A nanobody against a phage minor tail protein

A methionine lies at the heart of this site, touched by each of the starting nanobody's CDRs, its binding loops. It belongs to the target, a minor tail protein from Caudoviricetes, the tailed phages. Nearby, the target offers an exposed strand and the face of a helix.

Target sequence: MGTSKQFSTTVPIEPDADIEAARWLARESFERTADNRGMKIHDYTETIVPAADIPPKMGEHLPLPIDAYVWYRFTAVGRVDDDLAAWFTAESQHRNEVNAHAKSV

Starting nanobody: QLQLVESGGGLVQPGGSLRLSCEASGFTGSETVLYWYRQAPGKQRELVAMIFTVGWTNYADSVKGRFTISRDNAKNTVYLQMNSLRPEDTAIYYCVTLVRVSGPYLEYWGKGTPVTVSS

In silico complex, binder last:
Amino acid sequence: MGTSKQFSTTVPIEPDADIEAARWLARESFERTADNRGMKIHDYTETIVPAADIPPKMGEHLPLPIDAYVWYRFTAVGRVDDDLAAWFTAESQHRNEVNAHAKSV
Amino acid sequence: QLQLVESGGGLVQPGGSLRLSCEASGFTGSETVLYWYRQAPGKQRELVAMIFTVGWTNYADSVKGRFTISRDNAKNTVYLQMNSLRPEDTAIYYCVTLVRVSGPYLEYWGKGTPVTVSS
Repeated sequence: MGTSKQFSTTVPIEPDADIEAARWLARESFERTADNRGMKIHDYTETIVPAADIPPKMGEHLPLPIDAYVWYRFTAVGRVDDDLAAWFTAESQHRNEVNAHAKSV
Repeated sequence: QLQLVESGGGLVQPGGSLRLSCEASGFTGSETVLYWYRQAPGKQRELVAMIFTVGWTNYADSVKGRFTISRDNAKNTVYLQMNSLRPEDTAIYYCVTLVRVSGPYLEYWGKGTPVTVSS
């Protein structure tokens, strides 16, 4: 039961492609995975990764050479928000008496 | 720790279908891409299909139109739907993912699930 978790994914974008679809899809992926763990996603950032830092296996079988793409790394932080943490703490105390790892904040 | 567990393999007749599953436990949130590879006896491992976290896919030419890779982020599971199976699809199928938290990308392999296509 972690309190904070780093979310990250790296994807290839063709030159001149509209990156908004990739941003939306990365956010959706993070949010659905985080919901499964009782977390909310915060602190979205993105960076460009040099093609030289991309492992060859990741570009294998793509339709273009690996250095023809712009490689974006999307990152976010998953946290158990205060309201959600309080709910989980109350449920835990109700079932298991005491010892909630995360306190109500 | 990240673990990949494949399931859904088995014996099937030519022309049949199977759906393989790759469930990730201990998911780190830093996965980038997941692959299905296969290895037949006496042959080298070969890529079958790949899917990026954002749902983009690519396939080996030998399986295009017959196999479909998909991802269910809520279940942390990737699937390989294999249709119109042929005897040459007989192999052990592995799921493989690349993860980077910091430093280099780390490669994680499942133990494999066998698929036999035979009359």

Numbering runs sequentially along each chain, without an antibody scheme. The methionine is target M58. Binder CDR1 follows the target strand at S8 to T10, CDR2 covers a hydrophobic patch around target V11, and CDR3 lies against target P55, K57 and R73. All mutations are in the binder, and each design is compared with its parent, the best design so far. Every structure and effect described here is a computed prediction, untested by experiment.

S30→L with F52→P: a far worse predicted binder. In the parent, S30 in CDR1 only grazes target Q6 and S8, while F52 in CDR2 nestles among target V11, P12, M58 and L62. The variant cannot be placed reliably on the target. Proline removes the aromatic ring and constrains the backbone, a plausible cause, but the two mutations are not separated.

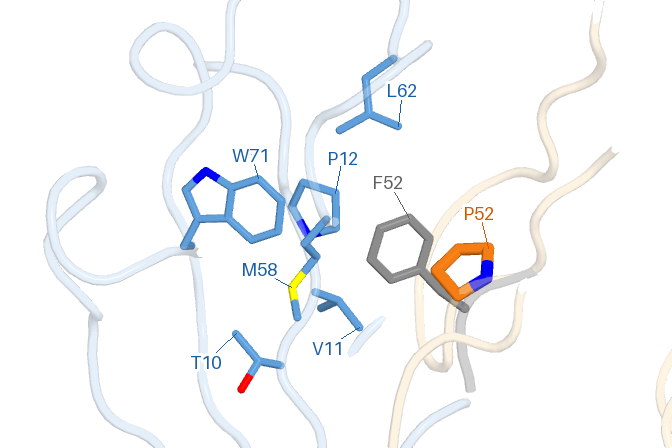
F52→P on the parent's pose near target V11, P12, M58 and L62, with the old side chain gray, the new one orange and target residues blue. The close-ups each come from a single predicted structure, whose polar contacts are dashed; the text counts only contacts that most of the models share.

Computed for Y35→D: much weaker binding to the target. This CDR1 tyrosine hydrogen-bonds to the backbone of target K57 and M58 and leans on K57. With aspartate, no dependable complex emerges. The shorter side chain probably cannot reach that backbone, and a negative charge near a lysine is apparently no substitute.

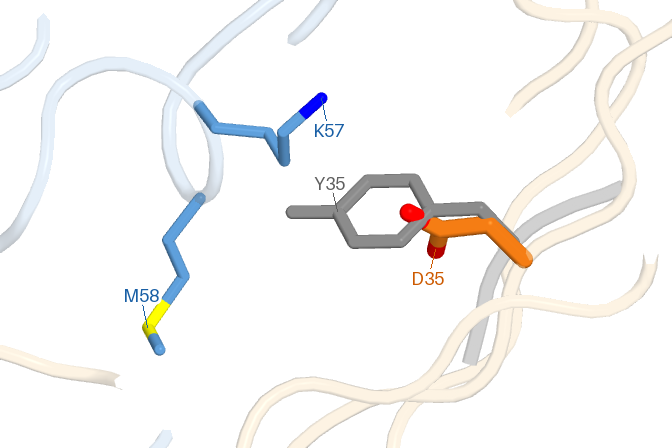
Y35→D on the parent's pose, beside target K57 and M58.

For F52→L with V54→T, the model expects binding to fall sharply. Binder V54 sits against target V11, L25 and A26, next to the surface F52 covers. The variant's position is uncertain. Leucine gives up the flat ring and threonine brings a hydroxyl to a nonpolar patch, so either could be responsible.

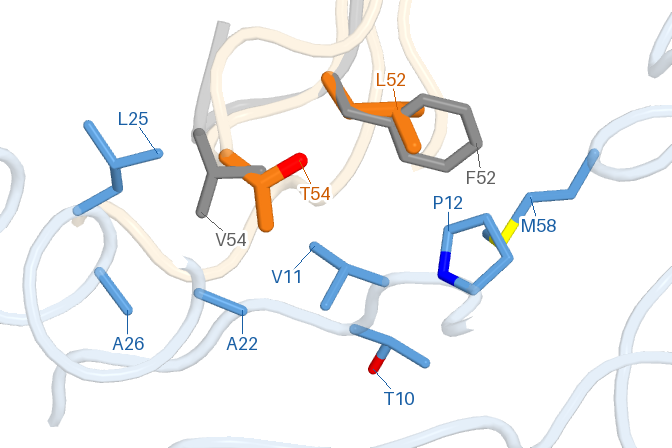
F52→L and V54→T on the parent's pose, with target V11, P12, L25 and A26.

G29→T with L98→Y: a much poorer binder in the prediction. G29 in CDR1 makes a backbone-to-backbone hydrogen bond with target S8, and L98 in CDR3 rests on target K57 and M58. With no trustworthy structure for the variant, the contacts cannot say which mutation does the damage.

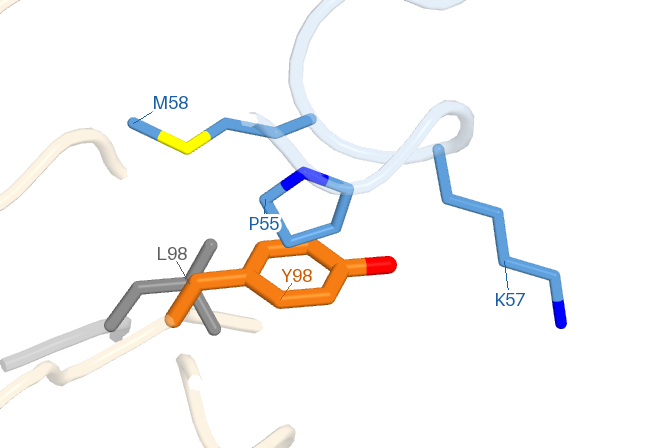
L98→Y beside target P55, K57 and M58.

Computed for G29→T alone: far weaker binding. Again the nanobody finds no clear placement, so this mutation is enough to account for the previous loss. Glycine allows close approach and unusual backbone angles, and branched threonine may prevent the pairing with target S8.

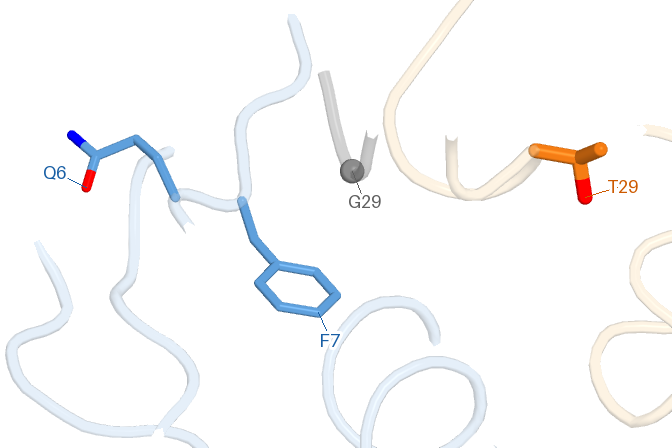
G29→T on the parent's pose, near target Q6 and F7.

For Y105→N, the model expects binding to drop steeply. This CDR3 tyrosine lies against target P55 and M58 and hydrogen-bonds to target R73. The variant's binding mode is unresolved. Asparagine can still form hydrogen bonds, but is probably too short and polar to cover the proline and methionine.

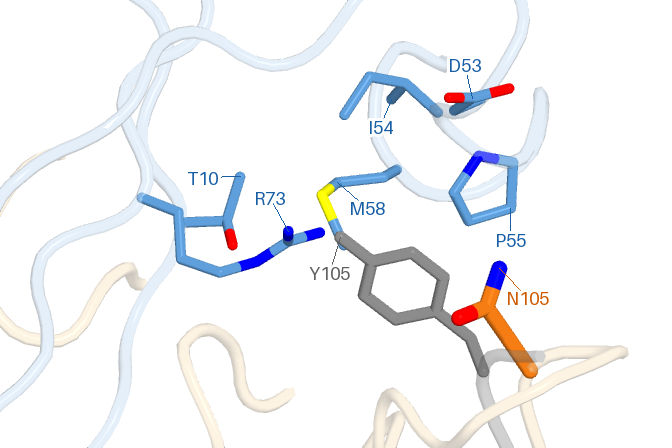
Y105→N on the parent's pose, with target P55, M58 and R73.

S30→Q with Y105→L: a far worse binder, as modelled. No reliable complex shows what becomes of the serine's light touch on target Q6 and S8, or of the tyrosine's contacts. Leucine is hydrophobic but lacks the ring and hydroxyl, which may matter, although the glutamine could also contribute.

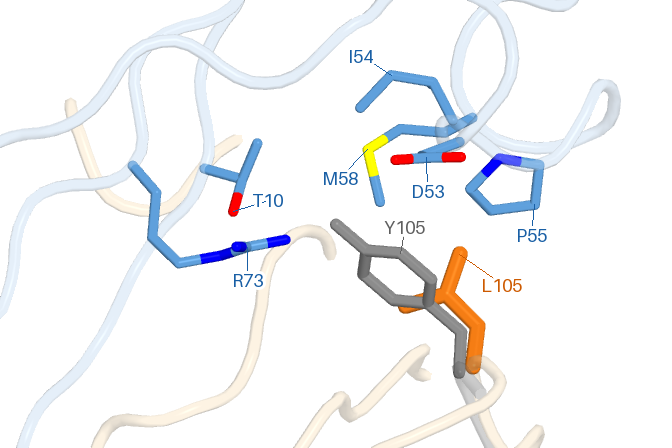
Y105→L on the parent's pose, with target P55, M58 and R73.

Computed for R100→D: tighter binding to the target. R100 in CDR3 lies against target R73, bringing two positive charges together. Aspartate replaces that pairing with a salt bridge, a likely source of the gain. Elsewhere, binder T28 gains a backbone hydrogen bond to target K5, binder L98 reaches target P55, and binder Y105 meets target T10. This design becomes the parent.

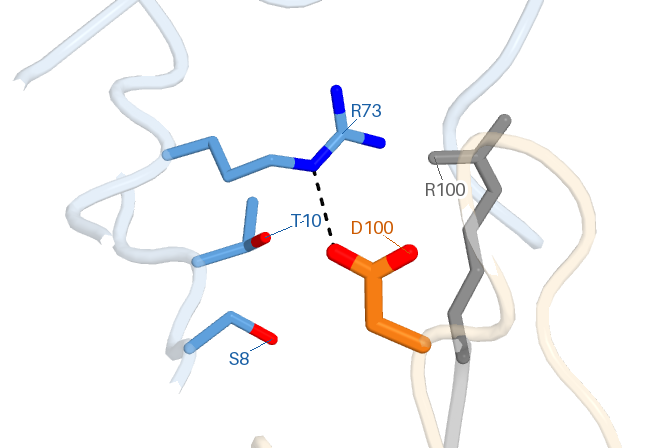
R100→D beside target S8, T10 and R73.

For F52→M, the model expects binding to fall a long way. In the new parent, F52 touches target V11, P12, L62 and W71, while the variant has no convincing placement. Methionine is also large and nonpolar, so this lone mutation suggests that the patch needs the rigid, flat shape of the ring.

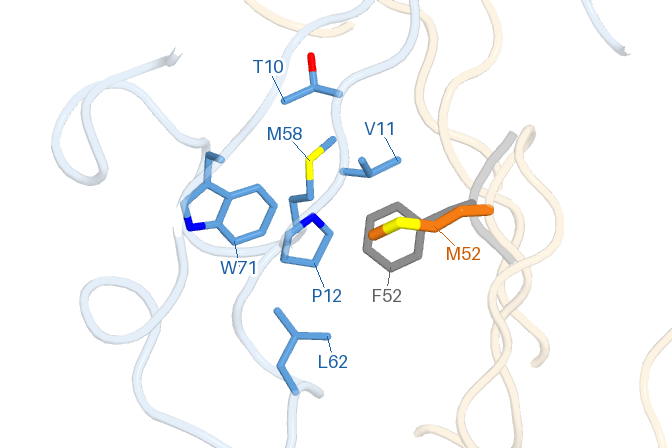
F52→M among target V11, P12, L62 and W71.

Y105→K: a much worse predicted binder. The tyrosine now covers target T10, P55 and M58 and hydrogen-bonds to T10 and R73. Lysine leaves the complex undefined, perhaps because it both removes the ring and brings positive charge toward target R73.

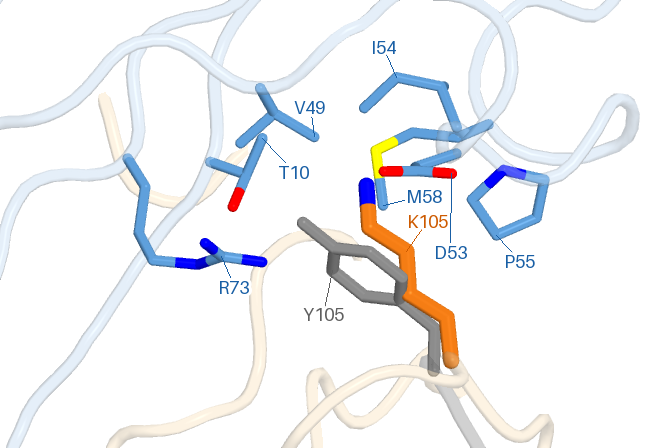
Y105→K on the parent's pose, with target T10, P55, M58 and R73.

Computed for V33→F: far weaker binding to the target. The small CDR1 valine touches target M58, and the phenylalanine variant cannot be positioned with confidence. Other binder side chains already crowd around that methionine, so there may be no room for a ring here.

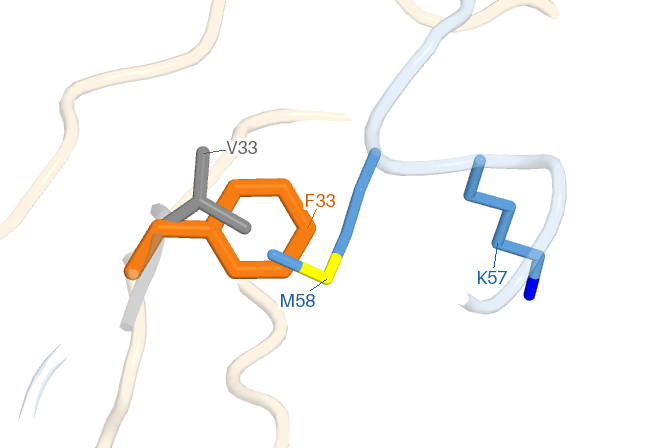
V33→F beside target K57 and M58.

For V54→I, the model expects binding to hold about level. Isoleucine keeps the valine's contacts with target V11, L25 and A26 and adds A22 on the helix, while binder Y105 loses its hydrogen bond to target R73. The patch seems to accept a slightly larger branched side chain without net benefit. The parent keeps valine.

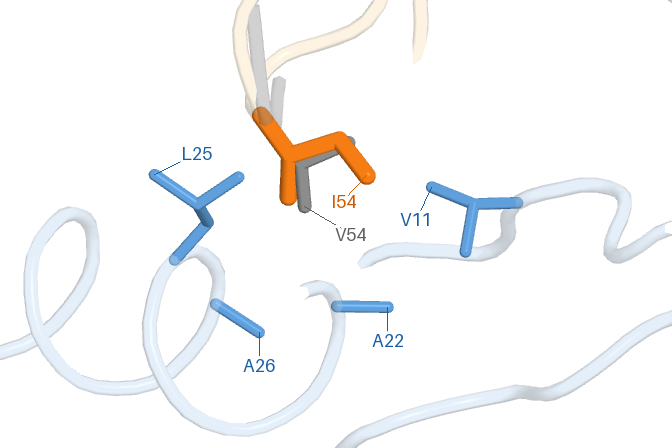
V54→I against target V11, A22, L25 and A26.

S30→Y with V33→P: a far poorer binder by computation. In this parent, S30 hydrogen-bonds to target S8 and V33 touches target M58. The variant yields no credible arrangement. A bulky tyrosine beside the strand or a proline in the backbone could each disturb CDR1.

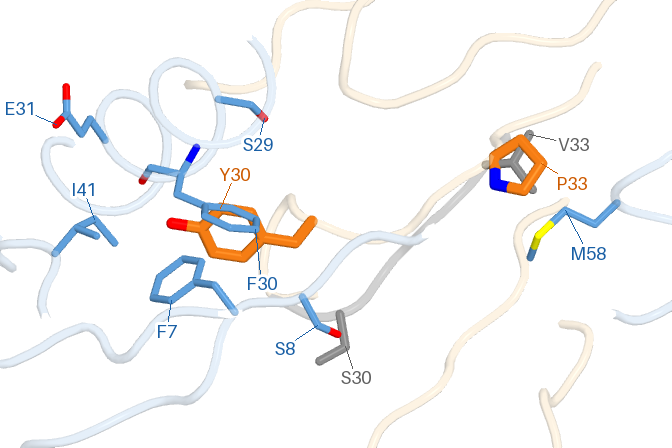
S30→Y and V33→P on the parent's pose, with target F7, S8 and M58.

Computed for S30→N with L98→Y: tighter binding. Asparagine keeps the serine's hydrogen bond to target S8 and adds one to that residue's backbone. Tyrosine covers target P55 and M58, as leucine does, and extends to K57. Binder Y35 gains contact with target M58, binder Y105 with target I54 and binder N73 with target T33, while binder Y37 and E107 give up contacts with target K57. Either mutation could help, and both pass into the new parent.

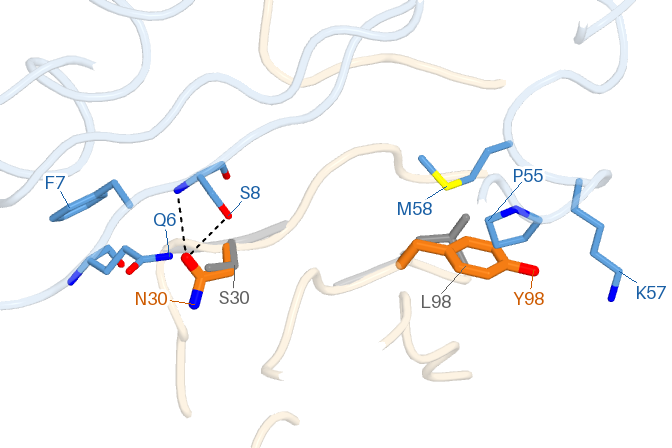
S30→N and L98→Y with target S8, P55, K57 and M58.

For Y98→L, the model expects binding to fall. This reversal isolates position 98: leucine still touches target P55 and M58 but no longer K57. Binder E107 returns to that lysine, but binder F27, Y35 and N73 lose contacts with target R37, M58 and S29, respectively. Tyrosine stays, and its broader surface probably explains its advantage.

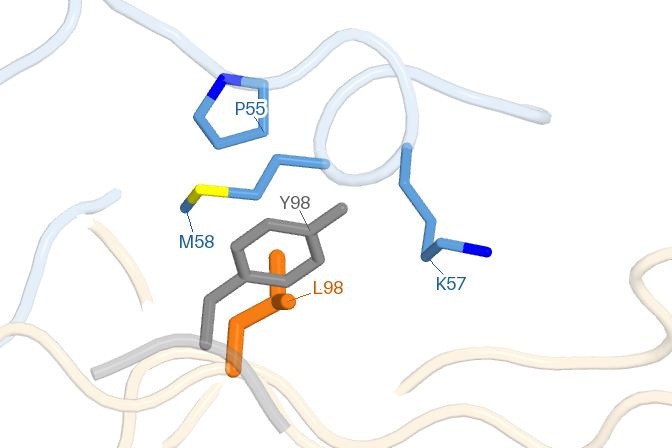
Y98→L beside target P55, K57 and M58.

F52→L with P104→A: a far worse modelled binder. Leucine retains target P12 but loses V11 and L62. In CDR3, alanine touches target R95, where proline has no steady contact. Binder Y37 and D100 gain hydrogen bonds to target H61 and T10, but binder G29 and N30 lose bonds to target S8. The interface seems to shift, plausibly through loss of the ring, though removing the proline may contribute.

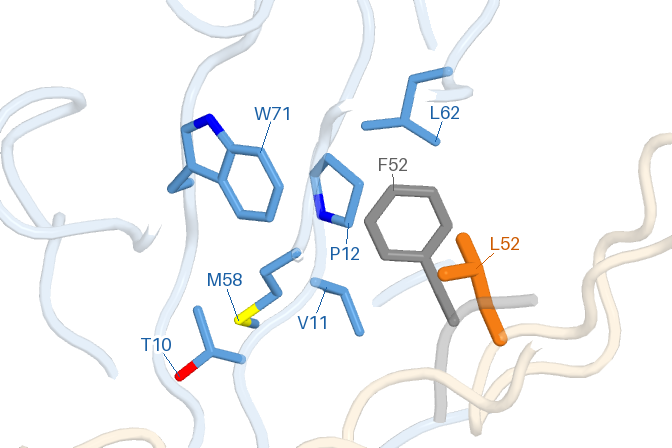
F52→L among target V11, P12 and L62.

Computed for F52→M with Y105→A: much weaker binding. These remove the ring against target V11, P12 and L62 and the ring across target T10, I54, P55 and M58, and no reliable complex remains. F52→M is already damaging alone in an earlier parent, so the alanine's share is unknown.

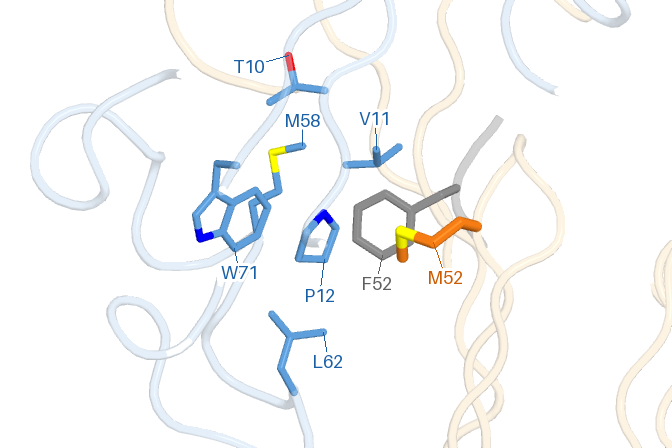
F52→M near target V11, P12 and L62.

For N58→M with D100→R, the model expects binding to rise. Binder N58 in CDR2 only skims target H61, L62 and P63 in this parent, whereas methionine settles against the nonpolar L62 and P63. Arginine gives up the salt bridge and restores the like-charge pairing with target R73, but lies against it and makes backbone hydrogen bonds to target S8 and R73. Binder N30 gains hydrogen bonds to target Q6 and binder Y35 meets target H61, while binder Y105 loses its bond to target R73. Since aspartate is favored in the earlier direct comparison, methionine may carry the gain, but no design isolates it. Both mutations are kept.

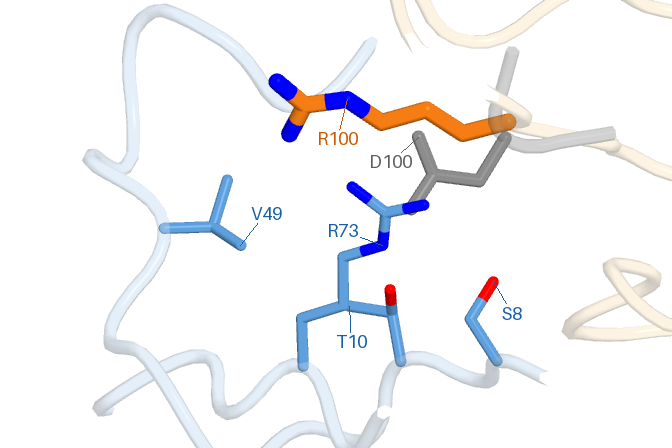
D100→R beside target S8, T10 and R73.

That design is the best overall and is predicted to bind far better than the start. It differs by S30→N, N58→M and L98→Y, with position 100 back at arginine.

Final nanobody: QLQLVESGGGLVQPGGSLRLSCEASGFTGNETVLYWYRQAPGKQRELVAMIFTVGWTMYADSVKGRFTISRDNAKNTVYLQMNSLRPEDTAIYYCVTYVRVSGPYLEYWGKGTPVTVSS

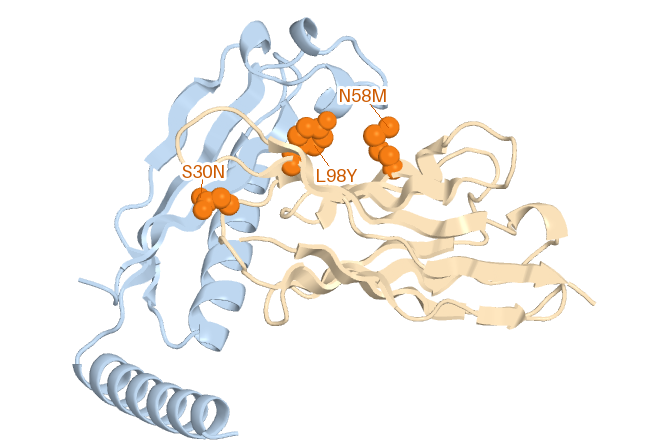
The whole final complex, with the target pale blue, the binder pale orange and side chains that differ from the start as orange spheres.

The predictions favor a binder that surrounds target M58 and its neighbors with tyrosines: Y35 to reach the target backbone, and Y98 and Y105 to cover the surface around target P55. The patch around target V11 favors phenylalanine at binder position 52, supported by W56 and by valine or isoleucine at 54. Along the target strand, the preferred binder has glycine at 29 for backbone pairing and a small hydrogen-bonding residue at 30.

Binder N30 and M58 suit their surroundings, though neither is tested alone. At binder position 100, aspartate is favored as a single change opposite target R73, yet arginine is compatible with the best design. The changes to avoid, according to the predictions, are threonine at 29, a bulky ring at 33, and trading the rings at 35, 52 or 105 for short, flexible or charged side chains.